Biochemist: Our target is a NUDIX domain-containing protein from Bacteroidota, and the binder is a 93-residue minibinder.

Target: MAKQSAGILLYRFVDGEPEVLLVHPGGPFWRKKDLNAWSIPKGEIEKDELPEQTAVREFKEETGADISLDKAVKLPEIIQKGGKKVYAWAVEGNLDPNSIKSNLFDLEWPPKSGQIQQFPEIDKAAWFDLPTAKEKMLESQQPLLEYLEKIIQTKN

Starting binder: SENEEEMEEMKREAAEYAAAFLETLIRKYLRKYLRKKGEEYRPEKHAERKGRYVGALVREVLRGLDNGEPVTPRRIQKMGREYLARYRREVEQ

Predicted starting complex, target first:
């Protein structure tokens, strides 16, 4: 059974133009990847969690910030290659990317070295305008940007 | 190309980590399980089954990377614990 995840597309307006907050995975495998590597803050749904609960929990774990879904807009689900479903909510808000406080995880690195190092789950965060976000995001998540544009047009 | 080299490096690193992680989990499990049964841990007796499970994990990791999924170290750890659970069921049945 394919695993499911949930996350938050946080967006804001700068001079009337939308921007989205993306995060970059920490740890050694992804350290040199910039394009097609960034993600909305998200994580896997745990047993006994609703997707909404997962989205809020993972946002806190990955950014250190609390977030409310009270005014969120549920986005259409996306399906990654391999069948993994991603639930997402669009939330208008702001966050200082330089103040991100990501949870750490332990990793034996290098492999078989006996050395346990700590890495953040997220090593950087940034705001991107939509054209730039499309270049930065994992390909499977790019439809979320189109969904956001539709929401923004409907509000205006 | 540079993108192909970066992908191959990432795949190599992820595969090496995944294999080492699950091998460690299996070794720790077997030492504990066999000690409770009064048996000595002899790695060579378990090599074939370990190889199957480690190989399956590595293939799944590489498949995820080929599909453009964000296969992170944390995700590999979670996958490895799931493979350990299957390994345990086979050993204990």
């Amino acid at each position: 059974m394919a695993k499911q995840s949930a996350g938050i597309l946080l967006y804001r307006f700068v001079d009337g133009e939308p921007e989205v907050l993306l995060v970059h995975p920490g740890g050694p495998f992804w350290r040199k990847k910039d394009l097609n590597a960034w993600s909305i803050p998200k994580g896997e749904i745990e047993k006994d969690e609703l997707p909404e609960q997962t989205a809020v929990r993972e946002f806190k774990e990955e950014t250190g910030a609390d977030i409310s879904l009270d005014k969120a807009v549920k986005l259409p689900e996306i399906i990654q290659k391999g069948g993994k479903k991603v639930y997402a909510w669009a939330v208008e808000g702001n966050l200082d990317p330089n103040s991100i406080k990501s949870n750490l995880f332990d990793l034996e690195w290098p492999p078989k070295s006996g050395q346990i190092q700590q890495f953040p789950e997220i090593d950087k965060a940034a705001w991107f305008d939509l054209p730039t976000a499309k270049e930065k995001m994992l390909e499977s998540q790019q439809p979320l940007l189109e969904y956001l544009e539709k929401i923004i047009q409907t509000k205006n | 190309s540079e993108n192909e080299e970066e992908m191959e490096e990432m795949k190599r690193e992820a595969a090496e980590y995944a294999a080492a992680f699950l091998e460690t989990l299996i070794r720790k499990y077997l030492r504990k399980y066999l000690r409770k049964k009064g048996e000595e841990y002899r790695p060579e007796k378990h090599a074939e089954r370990k190889g199957r499970y480690v190989g399956a994990l590595v293939r799944e990791v590489l498949r995820g990377l080929d599909n453009g999924e964000p296969v992170t170290p944390r995700r590999i750890q979670k996958m490895g614990r799931e493979y350990l659970a299957r390994y345990r069921r086979e050993v204990e049945q």

Where do they meet?

Structural biologist: Mostly on target loops and strands, including aromatic Phe29, Trp30, Phe105 and Trp109 and charged Glu44, Lys112 and Glu121. Every structure and outcome we discuss is a computed prediction, not a measurement.

Biochemist: The start is our first working design. Is the E6H+L65Q mutant predicted to bind more strongly?

Structural biologist: No, far more weakly, with no reliable placement. Binder Glu6 only grazes target Lys32, whereas Leu65 in helix 2 rests on target Trp30. Making that contact polar may be the problem, but neither swap is isolated.

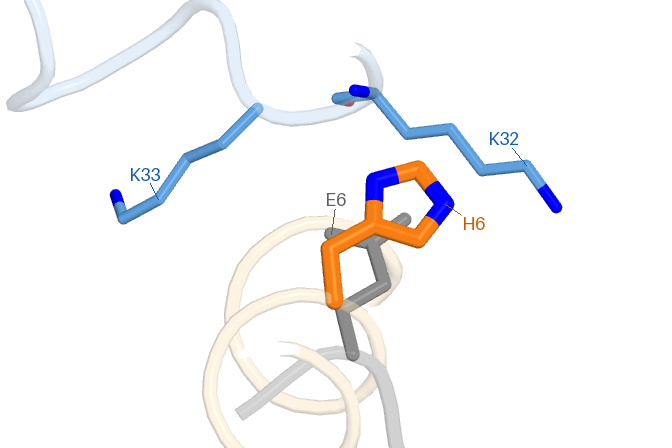
E6H near target Lys32 and Lys33, with the old side chain gray, the new orange and target residues blue. Only one of the repeated predictions is pictured each time, with dashes for its possible hydrogen bonds; the discussion ignores those that don't recur across predictions.

Biochemist: Suppose someone swaps in N67Y. Is that an upgrade?

Structural biologist: More of a wash, in the prediction. Binder Asn67 lies against target Lys81, and tyrosine also reaches target Gly82, without evident benefit.

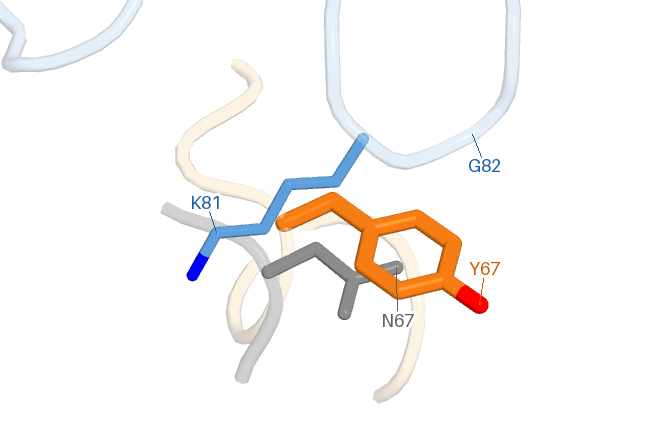
N67Y beside target Lys81 and Gly82.

Biochemist: Which should bind more tightly, E16M or the working design?

Structural biologist: The working design is predicted to. Either side chain in helix 1 touches target Pro111, but binder Glu9 loses its salt bridge to target Lys32, which may explain the decline.

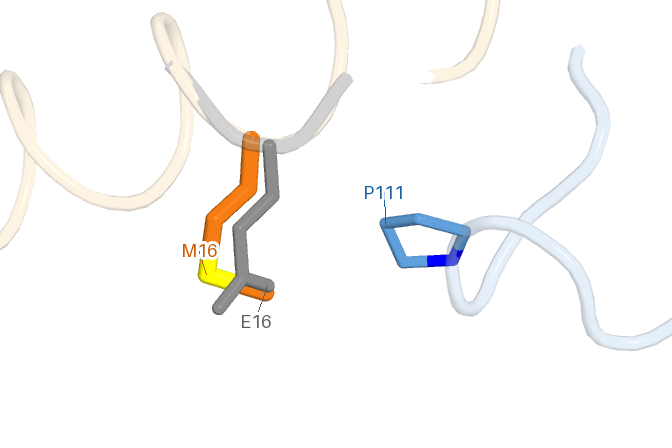
E16M beside target Pro111.

Biochemist: Is M10V an upgrade or a downgrade?

Structural biologist: A predicted upgrade, and our new working design. Valine keeps methionine's contacts with target Phe29 and Trp30 but leaves Lys33. Binder Met7 now meets target Trp30 and Lys33, and binder Asn3 hydrogen-bonds to target Asn36, although the binder's Glu9 bridge goes. A side chain branched near the backbone may seat helix 1 better.

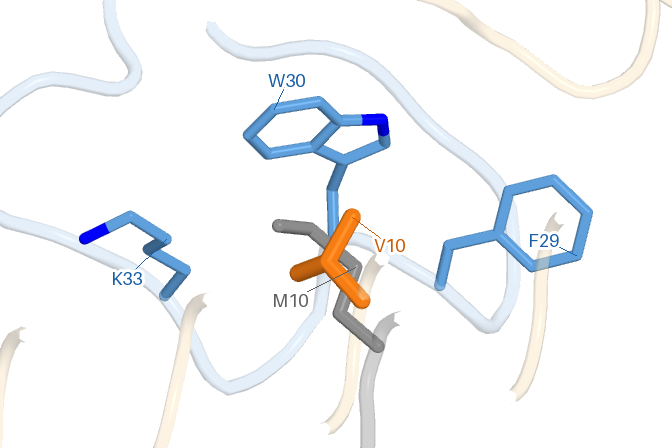
M10V with target Phe29, Trp30 and Lys33.

Biochemist: Evaluate Y17P+A20L: better binder, worse or equivalent?

Structural biologist: Predicted to be far worse, with no convincing bound arrangement. Binder Tyr17 normally nestles against target Phe29, Leu107 and Trp109, and binder Ala20 against target Lys112. Proline removes the aromatic ring and probably disrupts helix 1, though leucine might also crowd its neighbor.

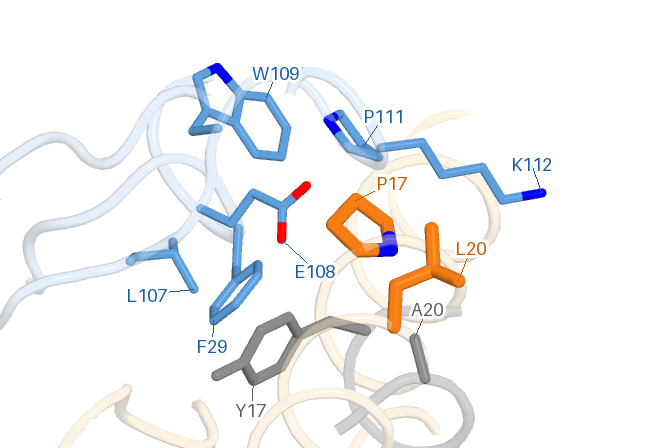
Y17P+A20L with target Phe29, Leu107, Trp109 and Lys112.

Biochemist: Is N3Q+P73K expected to bind more strongly?

Structural biologist: No, far more weakly, and its placement is uncertain. In the working design, Asn3 hydrogen-bonds to target Lys33 and Asn36, while Pro73 in helix 3 sits against target Phe29, Phe105 and Leu107. Burying a charge in that hydrophobic patch could be costly, but either swap may contribute.

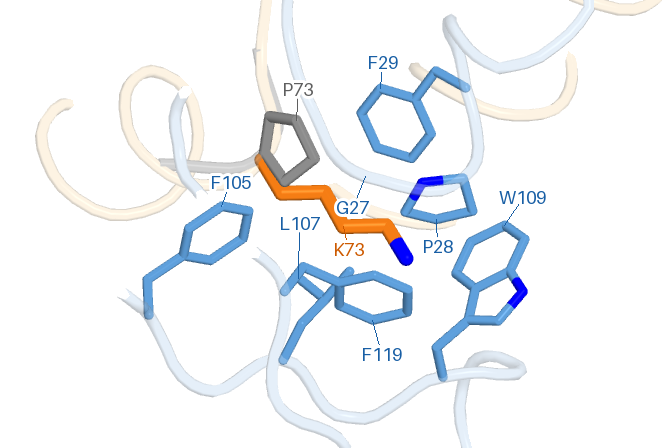
P73K laid onto the earlier design's pose, near target Phe29, Phe105 and Leu107.

Biochemist: Would swapping in E13L+P70M be an upgrade?

Structural biologist: Yes, a predicted upgrade, and both carry forward. Binder Leu13 touches target Phe29 and Trp109 as glutamate does, but without a charge beside the rings. In the binder's loop, Pro70 reaches only target Leu138, while methionine adds target Pro25, Trp30 and Ala37. Backbone hydrogen bonds also appear from binder Asn3 to target Lys33 and binder Gly68 to target Gln80. The credit belongs to the pair.

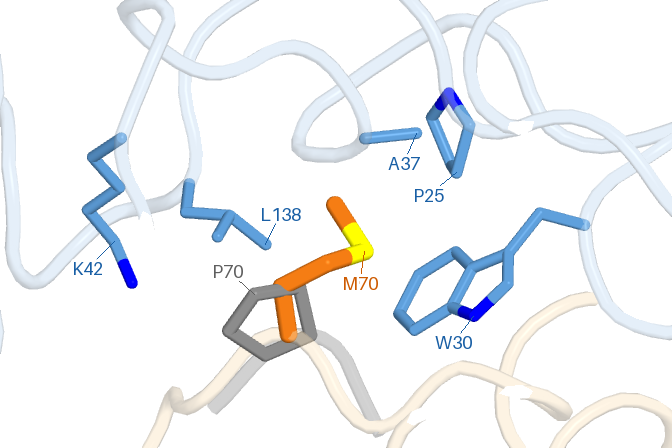
P70M among target Pro25, Trp30, Ala37 and Leu138.

Biochemist: Compare V10L with the working design: which binds more tightly?

Structural biologist: The working design, as modelled. Leucine still touches target Phe29 and Trp30, but binder Asn3 loses its backbone hydrogen bond to target Lys33, binder Glu6 leaves that lysine, and binder Met7 leaves target Trp30. Leucine's shape may nudge the helix away.

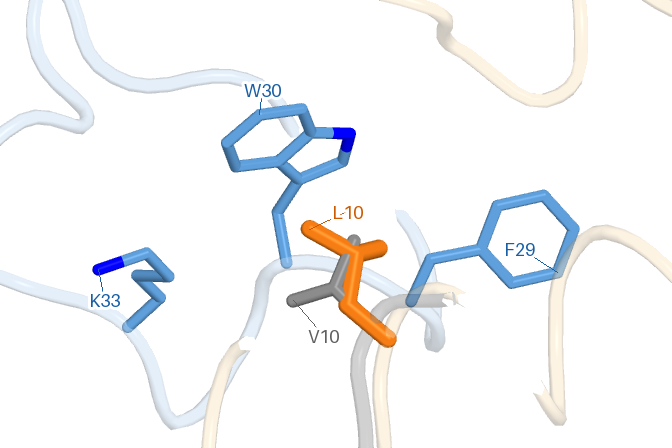
V10L with target Phe29, Trp30 and Lys33.

Biochemist: Is M70I+R75Q an upgrade or a downgrade?

Structural biologist: Neither, a predicted sideways move. Isoleucine keeps methionine's contacts except target Ala37. Binder Arg75 forms a salt bridge with target Glu44 but sits near positive target Lys84, whereas glutamine only brushes Glu44. Lost attraction and relieved repulsion might cancel.

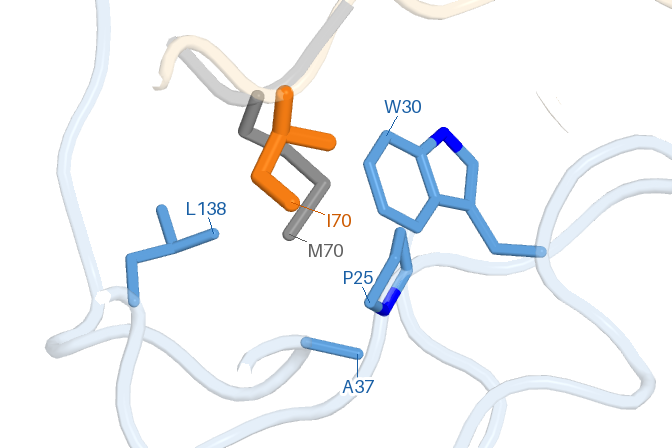
M70I among target Pro25, Trp30, Ala37 and Leu138.

Biochemist: And M70L: better, worse or equivalent?

Structural biologist: Equivalent, by prediction, so methionine stays. Leucine holds target Pro25, Trp30 and Leu138 but misses Ala37, and binder Asn3 loses its backbone bond to target Lys33. Reaching that alanine seems optional.

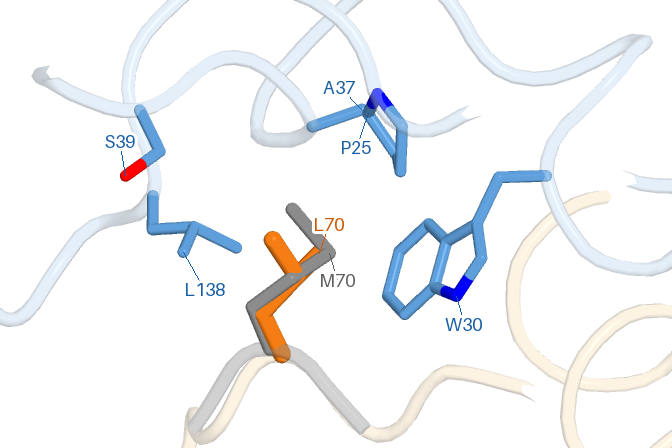
M70L among target Pro25, Trp30, Ala37 and Leu138.

Biochemist: Is the R74N+R75K mutant predicted to bind more strongly?

Structural biologist: No, it appears comparable. Binder Asn74 trades arginine's salt bridge with target Glu121 for a hydrogen bond and picks up target Phe105. Binder Lys75 preserves the bridge to target Glu44.

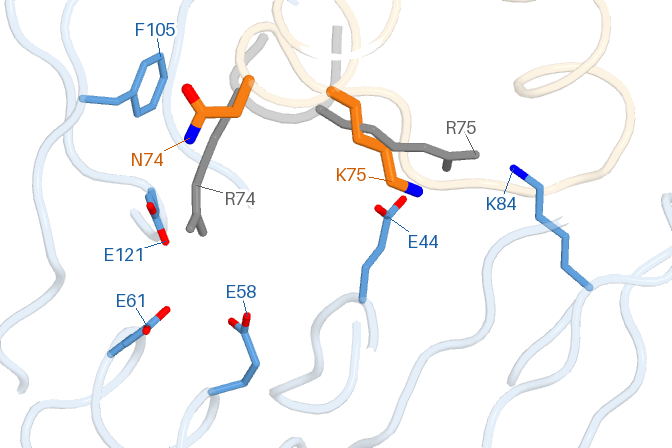
R74N+R75K near target Glu44, Lys84, Phe105 and Glu121.

Biochemist: Suppose the swaps are R74L+I76V. An upgrade?

Structural biologist: Yes, a computed upgrade, and this becomes the working design. Binder Leu74 gives up the salt bridge but still touches target Glu121 and adds Phe105. Binder Val76, like isoleucine, rests on target Phe29. Leucine against an aromatic ring is a plausible gain, though valine's share can't be separated.

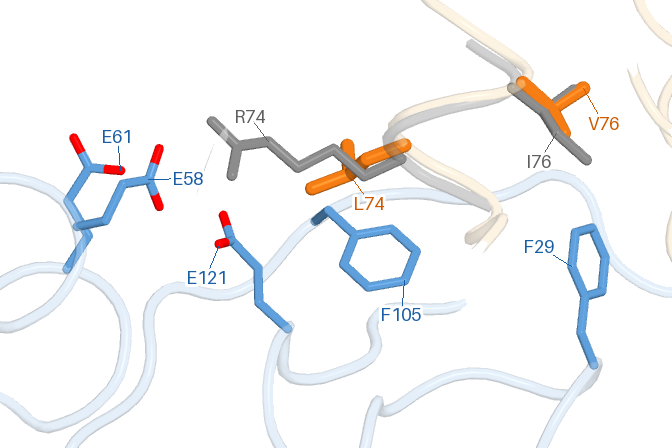
R74L+I76V near target Phe29, Phe105 and Glu121.

Biochemist: On this background, which binds more tightly, E16M or the working design?

Structural biologist: Neither, their predictions look equivalent. Contact with target Pro111 persists, while binder Asn67 slips off target Gly82. The binder's Glu9 bridge is already gone, perhaps explaining why the swap is now tolerated.

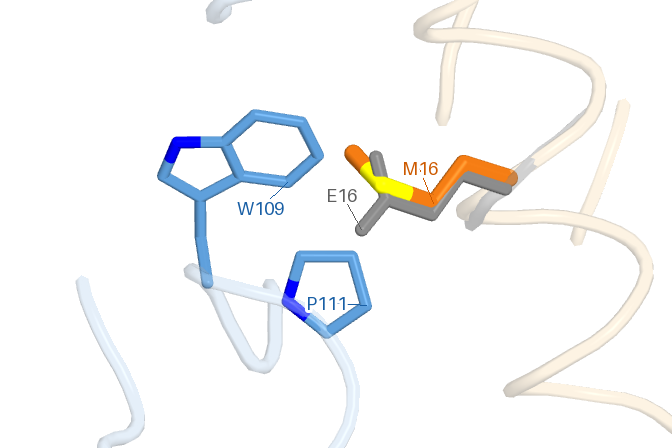
E16M beside target Trp109 and Pro111.

Biochemist: Is R75K+R88K an upgrade or a downgrade?

Structural biologist: A sideways move, as predicted. Binder Lys75, like arginine, pairs with target Glu44 and remains near target Lys84. Neither residue at binder position 88 steadily touches the target. Binder Asn67 exchanges contact with target Gly82 for a hydrogen bond to target Lys81's backbone.

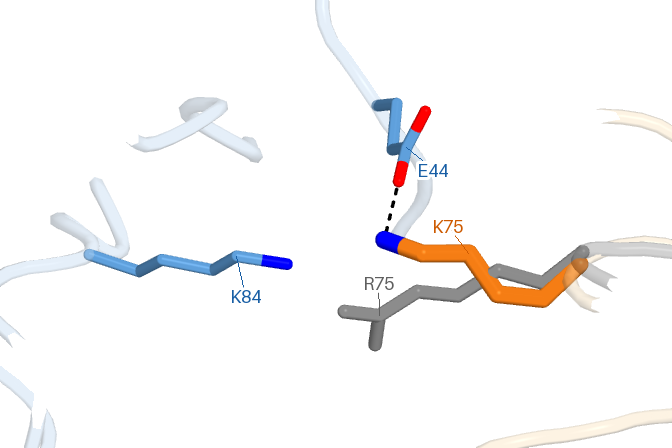
R75K with target Glu44 and Lys84.

Biochemist: Evaluate A14R+K78L: better, worse or equivalent?

Structural biologist: Far worse in the prediction, with no dependable docking position. Binder Ala14 lies against target Phe29, where arginine probably can't fit. Replacing binder Lys78 also removes a salt bridge to target Glu44, along with a like charge near target Lys3. Either swap could be responsible.

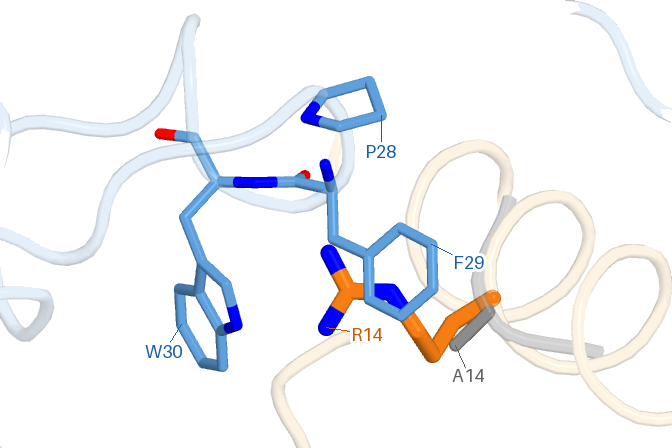
A14R laid onto the earlier design's pose, near target Pro28, Phe29 and Trp30.

Biochemist: Is V10I+N67E predicted to bind more strongly?

Structural biologist: No, about equally. Binder Ile10 keeps target Phe29 and Trp30 and adds Lys33, while binder Glu67 retains target Lys81 and Gly82. Binder Asn3 loses its hydrogen bond to target Asn36 and its backbone bond to Lys33. Isoleucine branches near the backbone like valine, which may explain the tolerance.

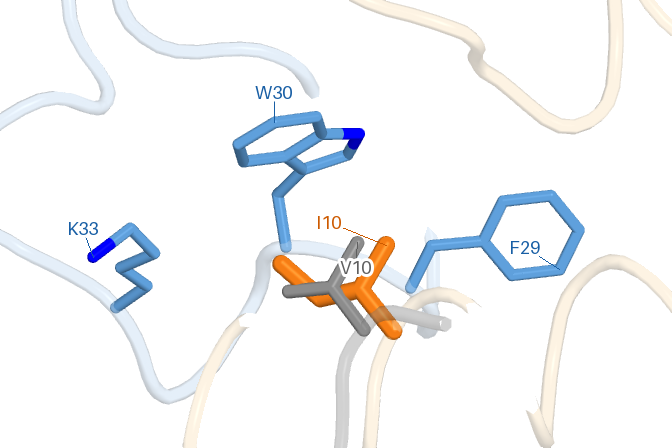
V10I with target Phe29, Trp30 and Lys33.

Biochemist: Which design is best overall?

Structural biologist: The one carrying M10V+E13L+P70M+R74L+I76V. It is predicted to bind far better than the start, with a confidently modelled interface.

Its sequence is: SENEEEMEEVKRLAAEYAAAFLETLIRKYLRKYLRKKGEEYRPEKHAERKGRYVGALVREVLRGLDNGEMVTPLRVQKMGREYLARYRREVEQ

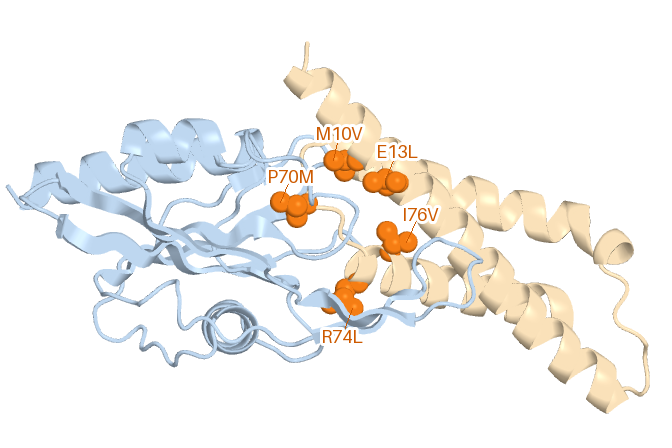
The final complex, with the target pale blue, the binder pale orange and side chains changed from the start as orange spheres.

Biochemist: So what does this target want from a binder?

Structural biologist: The predictions favor closely fitted, largely nonpolar cover for target Phe29, Trp30, Phe105 and Trp109. On binder helix 1, that means valine or perhaps isoleucine at 10, with Leu13, small Ala14 and aromatic Tyr17. Helix 2 supplies Leu65, and loop position 70 accepts methionine, leucine or apparently isoleucine. Helix 3 contributes Pro73 and the Leu74 and Val76 pair.

Around that core, the modelled binder keeps salt bridges from Glu23 to target Lys112, Lys78 to target Glu44 and Glu82 to target Lys3. Binder positions 67, 75 and 88 look permissive.

The predictions disfavor methionine or leucine at binder position 10, so shape seems to matter as well as hydrophobicity. They also suggest avoiding proline at 17, a polar residue at 65 and long charged side chains at 14 or 73, though each of those warnings rests on a double mutant.